Substitutions in a minibinder against a putative zinc protease domain

The target is the putative ATP-dependent zinc protease domain-containing protein from Candidatus Saccharibacteria.

Target sequence: MNDEKVIIGRTAHIVIPSEGVRSIRVKIDTGADRSSIWASNIAMSDDGELSFTLFAPESKYYSGTVYRTKNFEASRVRSAHGDLQVRFRIHMTIILGGKKIRGTFTLADRSKNKYPALIGCKILNKKFLVDVSKGAIRENRSDKITQELKRDPKVFFEKYYHNNPRGDTI

Starting binder sequence: LLEQLRDDMTDEELRNFGNYTHAQAAIAYVALESGKASEAERRRHVKRLREVEEVYEAARKNPRIKRFFGNVEKELKRARRFLASQ

Predicted structure:
């Protein structure tokens, strides 16, 4: 039997079945062992139950669904500034590249990151090949046009004014 | 905390309780090391850490329970050293 790995890009879409059918664009990070996902309202009850919501109200992905589990882990980690923190890890099923995978995710504040989750090596292992030519970070259209103008105005002018009268991007 | 450790717990319940106990220890360590806890908060965290120590001692003495707590001897030593510094 030939178990072939699925090819994915430097970003990919996942579905979290417990969140419904909405796909979520995430970063594929071969430089990280563990996956992480944006979470908020993280609390641990006196009877050993961890509760949290995925993402935050400012995220377009926020559902407000409250997750509760007694099956979690916690560890102490040091920040880059030397401050000690507690980080929780939970188990979550995702669909990535057509595969249903039960992964372990560190709950993190990713409010200042472009992607709401990172997929690390523990999820990727034995299942995926990462093609860095796919899933490139999508740039703002106006930023791309501005950078091209700064690089070479003559080429920019020919590209956007002679062959694209409506001003559409390339 | 120790009163939650029952003789009739399943393996899954023991595993979850072990992880919860470790999480309680981690929270206490972080809060006490921060230097930002109020006096009342500090006393609460010290009390919780003493409860954690009691759980680790009980788990260490019972082989069935111990296997769900990881290296409980290491964790017990860590808790005791931290408490002694308070």
């Amino acid at each position: 039997m030939n178990d072939e790995k699925v090819i994915i890009g430097r970003t990919a879409h996942i579905v979290i079945p417990s969140e419904g059918v909405r796909s979520i664009r995430v970063k594929i990070d071969t430089g990280a062992d563990r996956s992480s996902i944006w979470a908020s309202n993280i609390a641990m009850s006196d009877d050993g139950e961890l509760s949290f919501t995925l993402f935050a109200p400012e995220s377009k992905y926020y559902s407000g669904t409250v997750y509760r589990t007694k099956n979690f882990e916690a560890s102490r980690v040091r920040s880059a500034h030397g401050d000690l923190q507690v980080r929780f890890r939970i188990h979550m099923t995702i669909i990535l590249g057509g595969k249903k995978i039960r992964g372990t995710f560190t709950l993190a504040d990713r409010s200042k990151n472009k992607y709401p989750a990172l997929i690390g090596c523990k999820i990727l292992n034995k299942k995926f090949l990462v093609d860095v030519s796919k899933g490139a970070i999508r740039e703002n259209r106006s930023d791309k046009i501005t950078q091209e103008l700064k690089r070479d105005p003559k080429v920019f002018f020919e590209k956007y004014y002679h062959n694209n009268p409506r001003g559409d991007t390339i | 905390l120790l009163e939650q450790l029952r003789d009739d717990m399943t393996d899954e319940e023991l595993r979850n309780f072990g992880n919860y106990t470790h999480a309680q220890a981690a929270i206490a360590y972080v809060a006490l090391e921060s230097g930002k806890a109020s006096e009342a908060e500090r006393r609460r965290h010290v009390k919780r850490l003493r409860e954690v120590e009691e759980v680790y001692e009980a788990a260490r003495k019972n082989p069935r329970i111990k296997r769900f707590f990881g290296n409980v001897e290491k964790e017990l030593k860590r808790a005791r050293r931290f408490l002694a510094s308070q």

All structures and binding effects described here are computed predictions, not measurements.

Is binding better after A26G, or not? It is not; predicted binding is worse. In the binder's first helix, A26 rests against target R76, whereas glycine only grazes target R76 and V86. Removing the methyl group probably costs some packing, and glycine's flexibility may also loosen the helix. The starting design remains the parent, meaning the best design so far, from which each variant is made.

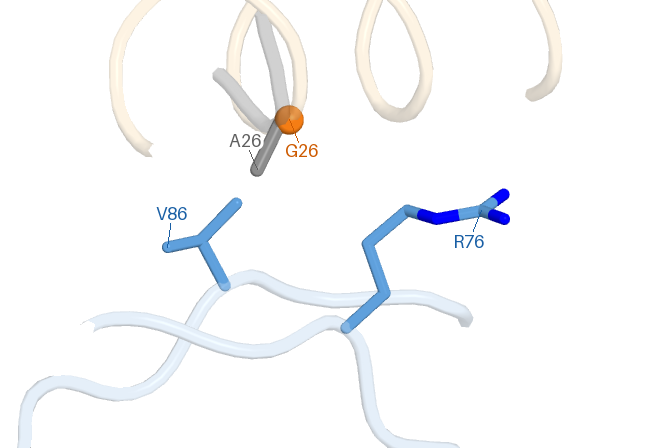
A26G beside target R76 and V86, with the old side chain in gray, the new one in orange and target residues in blue. In every panel, a dashed line is a polar contact in that particular model; the text goes by what most predictions agree on, which may be fewer bonds.

Can you tell whether Y29W affects how the binder holds the target? It seems to: predicted binding improves. Y29, in the first helix, lies against target R76. Tryptophan keeps that contact and also reaches target L84, so its broader ring plausibly covers more nonpolar surface. Elsewhere, binder Y20 gains packing with target F72, binder H22 meets target A74, and binder E75 forms a salt bridge with target R76. This variant becomes the parent.

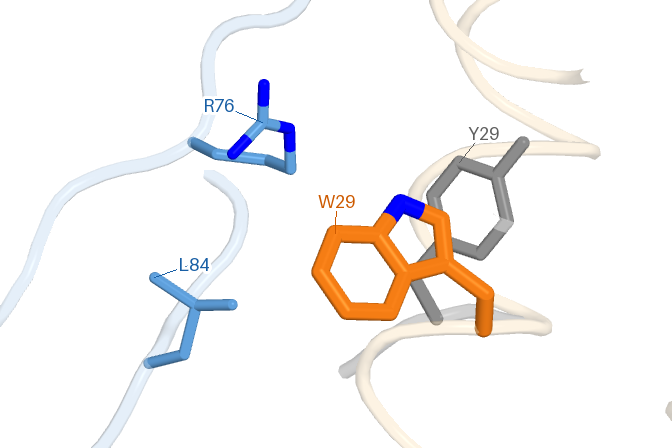
Y29W with target R76 and L84.

How would N16Y change the interaction with the target? It would be expected to weaken it. N16, in the first helix, sits against target K70, and tyrosine touches target N71 as well. Despite some gains elsewhere, binder Y20 loses its hydrogen bond to the backbone of target S45 and its contact with target F72, while binder H22 leaves target A74. The large ring may shift this part of the helix. The parent keeps N16.

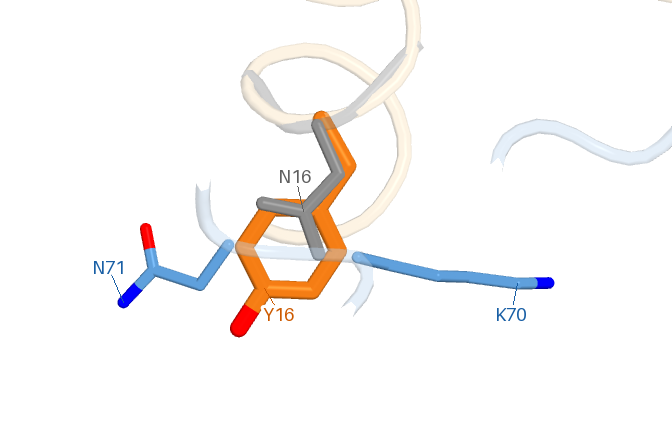
N16Y with target K70 and N71.

True or false: with R15S and R78K, the binder no longer binds as well as the parent? True, it is predicted to bind less well. Position 15, in the first helix, has no steady target contact before or after. In the third helix, binder R78 leans on target R76 despite their shared positive charge; lysine keeps the like charge nearby but loses the packing. That looks like a poor trade, though neither substitution is tested alone. Both are dropped.

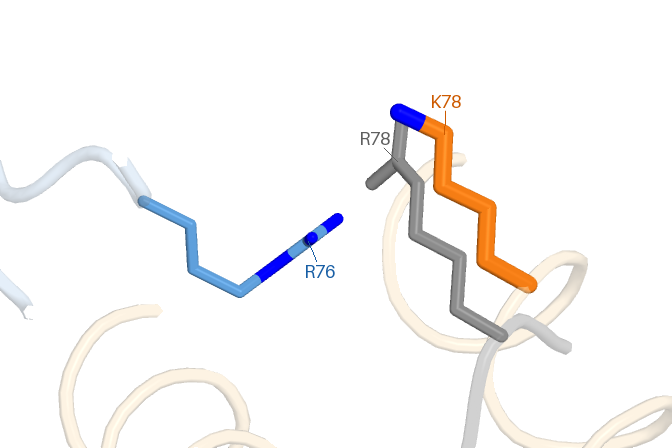
Binder R78K with target R76.

Before I put E75W and R78E on the order sheet, do they hurt binding? Yes, predicted binding suffers badly. Both sit in the third helix. Binder E75 packs against target R76 and forms a salt bridge with it, but tryptophan finds no lasting contact. Glutamate at binder position 78 might seem a natural replacement partner for that arginine, yet it hardly reaches it. The lost charge pair is a likely contributor, and the parent stays as it is.

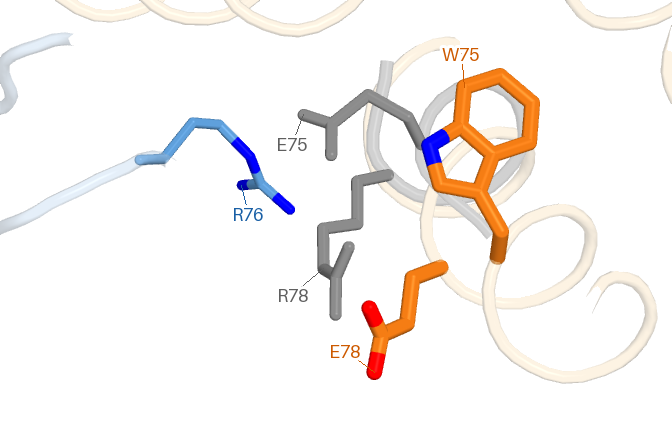
Binder E75W and R78E with target R76.

Does Y20R weaken or strengthen binding? It weakens it in the model. From the first helix, Y20 nestles against target M44, G48 and F72 and hydrogen-bonds to the backbone of target S45 and D46. Arginine touches target G48, K70 and F72 but gives up M44 and those hydrogen bonds. Binder Q24 picks up a bond to the backbone of target D46, but the site appears to prefer tyrosine's rigid ring and polar tip. Y20 stays.

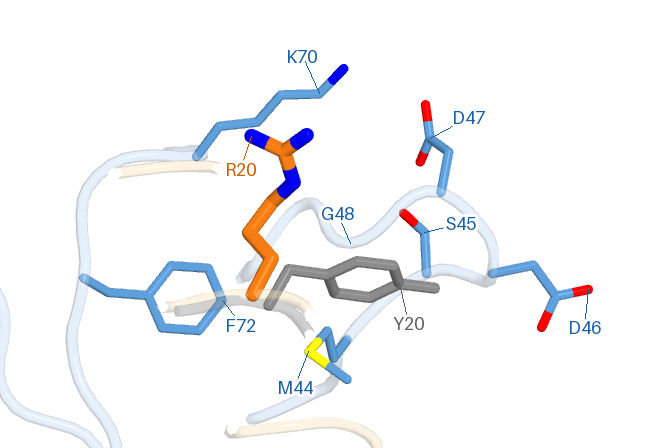
Y20R among target M44, S45, D46, G48, K70 and F72.

Is binding better after N16D and N19K, or not? It is predicted to be far worse. In the parent's first helix, N16 contacts target K70 and N19 hydrogen-bonds to the backbone of target F72. The variant cannot be placed reliably on the target, so there are no new contacts to explain the decline or to assign it to either substitution. Neither is kept.

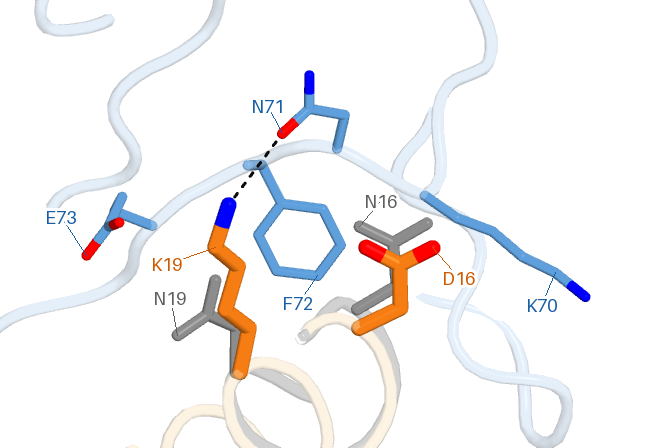
N16D and N19K with target K70, N71, F72 and E73.

Can you tell whether N19G affects binding? It seems to: modelled binding weakens sharply. The hydrogen bond from binder N19 to the backbone of target F72 disappears, and glycine only brushes that residue. Asparagine's amide is well suited to pairing with exposed loop backbone, so the variant probably loses an anchor, and perhaps some helix stability too. The parent retains N19.

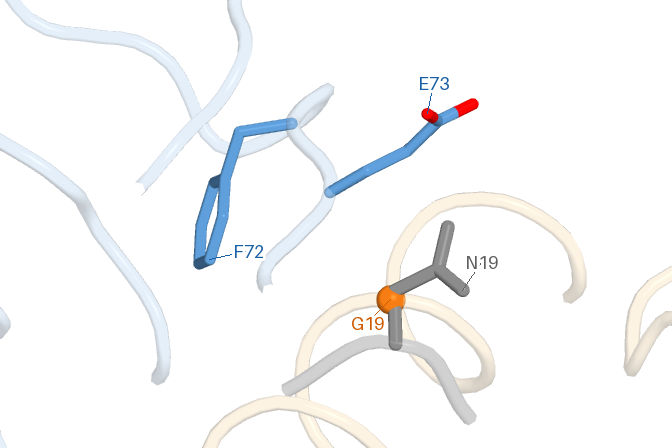
N19G with target F72 and E73.

How would Q24L change the interaction? It would weaken it, according to the prediction. Q24, in the first helix, lies against target M44, and so does leucine. A nonpolar side chain beside methionine sounds favorable, and the local contacts do not explain the result. Binder Y20 and H22 lose the same contacts as with N16Y, but these slip in many unrelated variants and are weak evidence of a cause. Q24 stays.

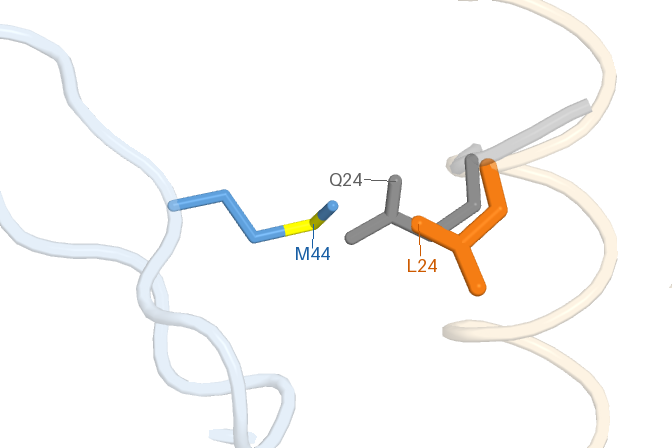
Q24L with target M44.

True or false: with N16W, the binder no longer binds as well as the parent? True, and the predicted loss is large. Tryptophan keeps the contact with target K70 and adds both packing and a backbone hydrogen bond at target G48. Meanwhile binder Y20, which also uses target G48, loses its hold on target S45 and F72. Taken with N16Y, this suggests that bulky rings here disturb the neighboring turn of the helix, even while making contacts of their own. The variant is set aside.

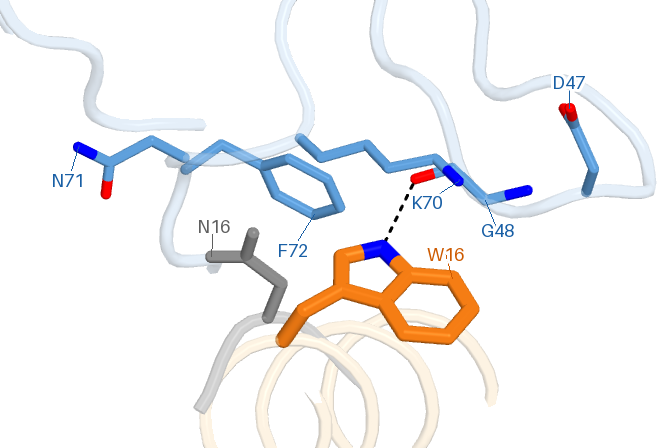
N16W with target D47, G48, K70, N71 and F72.

Before I order A26R with E33R, does the pair hurt binding? Yes, computed binding suffers greatly. Both first-helix positions make only light contact in the parent, A26 with target R76 and V86, and E33 with target R78 and L84. No trustworthy bound arrangement emerges for the variant. Placing two arginines near the target's own could cause repulsion or crowding, but there are no contacts to confirm this. The parent is unchanged.

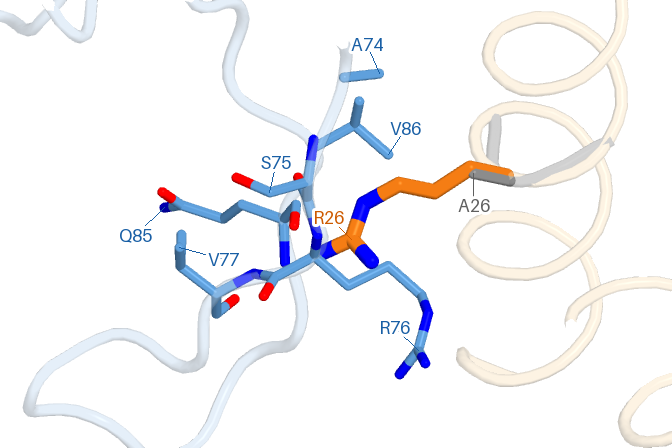
A26R laid onto the parent's pose, with target A74, S75, R76, V77, Q85 and V86.

Do N16K and E75D together weaken or strengthen binding? They are predicted to weaken it severely. Where binder N16 rests on target K70, lysine merely skims target K70 and N71, possibly because like charges keep apart. At binder position 75, the shorter aspartate preserves both the packing and the salt bridge with target R76. The visible change is greater at position 16, but the two effects cannot be separated. Neither substitution is carried forward.

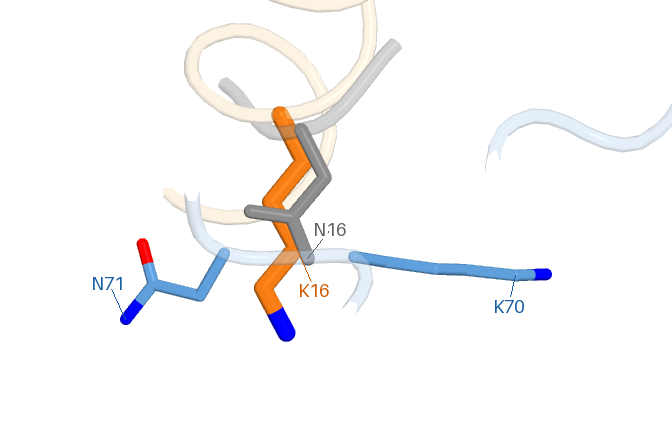
N16K with target K70 and N71.

Is binding better after E75Q, or not? No, it is much worse in the prediction. Glutamine is close to glutamate in size and still hydrogen-bonds to target R76, but the salt bridge and packing are gone. Because this substitution comes alone, it gives the clearest reason to infer that negative charge matters at binder position 75. The parent keeps E75.

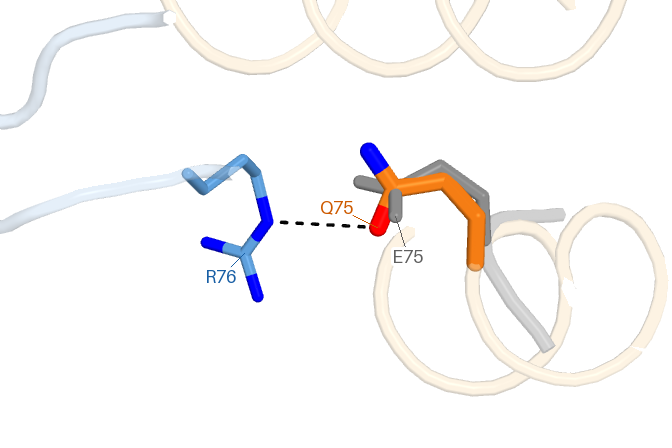
E75Q with target R76.

Can you tell whether R15L with N19S affects binding? It seems to: predicted binding falls steeply. Binder position 15 again has no stable contact with either side chain, and serine at 19 retains asparagine's hydrogen bond to the backbone of target F72. Apart from the familiar losses at binder Y20 and H22, the contacts offer little explanation, and either substitution could be responsible. Both are discarded.

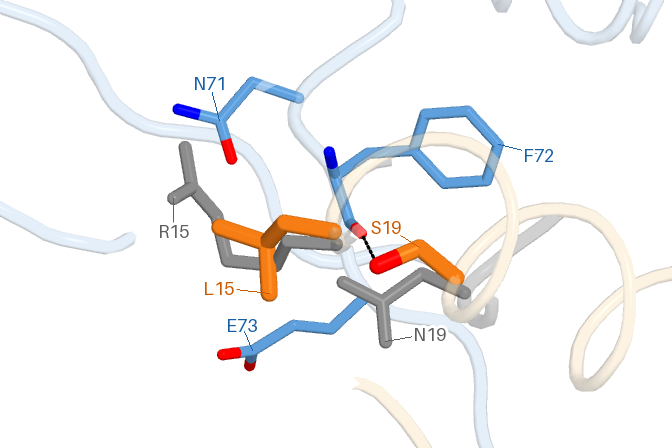
R15L and N19S with target N71, F72 and E73.

How would A26L and W29Q change the interaction? They would be expected to strengthen it. Binder A26 scarcely reaches target R76 and V86, whereas leucine settles against target strand residues A74, S75, R76 and V86. Glutamine at 29 gives up tryptophan's packing with target R76 and L84, leaving only a glancing touch on R76. Binder E33 gains a salt bridge with target R76, and binder H22 leaves target A74. Leucine plausibly fills space that alanine leaves open, although the gain belongs to the pair. This variant becomes the parent.

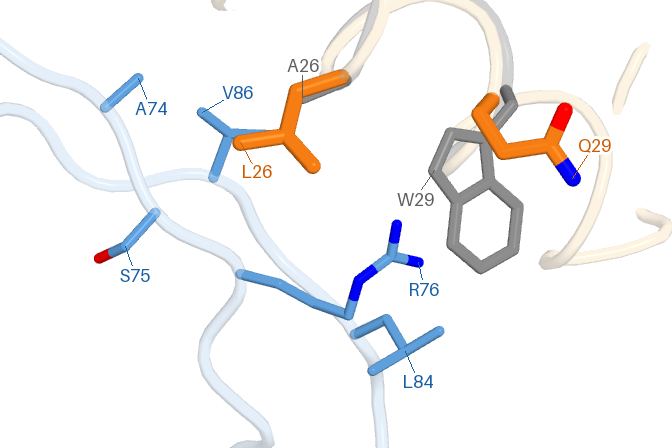
A26L and W29Q with target A74, S75, R76, L84 and V86.

True or false: with N16H, the binder no longer binds as well as the parent? False; it is predicted to bind about as well. Histidine keeps asparagine's contact with target K70 and adds target N71. Its smaller, polar ring may fit more easily than tyrosine or tryptophan, though those are tested in a different parent. With no clear gain, N16 stays.

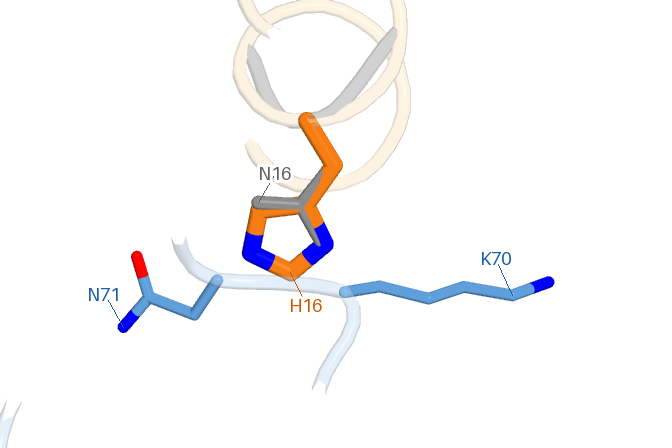
N16H with target K70 and N71.

The best design overall carries A26L and Y29Q relative to the start, reaching glutamine by way of tryptophan. It is predicted to bind far better than the starting design, and its interface is modelled with confidence.

Final binder sequence: LLEQLRDDMTDEELRNFGNYTHAQALIAQVALESGKASEAERRRHVKRLREVEEVYEAARKNPRIKRFFGNVEKELKRARRFLASQ

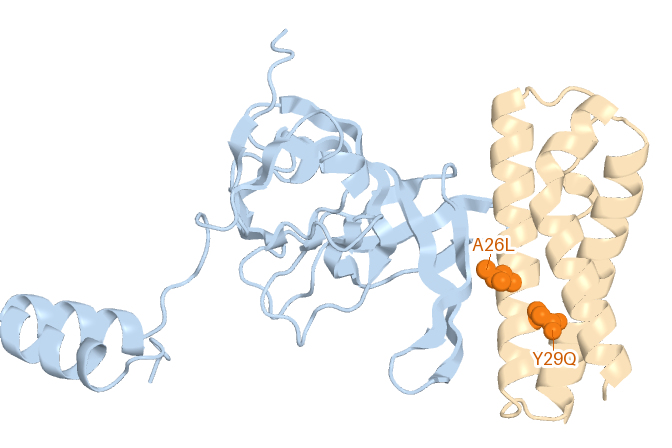
The final complex, with the target in pale blue, the binder in pale orange and the side chains that differ from the start as orange spheres.

The predictions favor a binder that lays its first helix across the target's strands and surrounds target R76 with packing and negative charge. Binder L26, I27 and V30 supply nonpolar contact around target V86, while binder E33 and E75 form salt bridges with target R76. At binder position 29, tryptophan is favored over tyrosine when 26 is alanine, but leucine at 26 with glutamine at 29 does better still. Toward the target's loops, the favored binder has tyrosine at 20 for combined packing and backbone hydrogen bonds, asparagine at 19 for the backbone of target F72, and a modest polar residue, asparagine or histidine, at 16. Binder A23 and Q24 cover target M44, and binder Q4 bonds to the backbone of target D46. The roles of binder positions 4, 23, 27 and 30 rest on modelled contacts alone.

The predictions disfavor glycine at binder position 19 or 26, large aromatic rings at 16, arginine at 20, leucine at 24 and loss of the negative charge at 75. Added positive charge near target K70 or R76 also looks best avoided, although that evidence comes mostly from paired substitutions.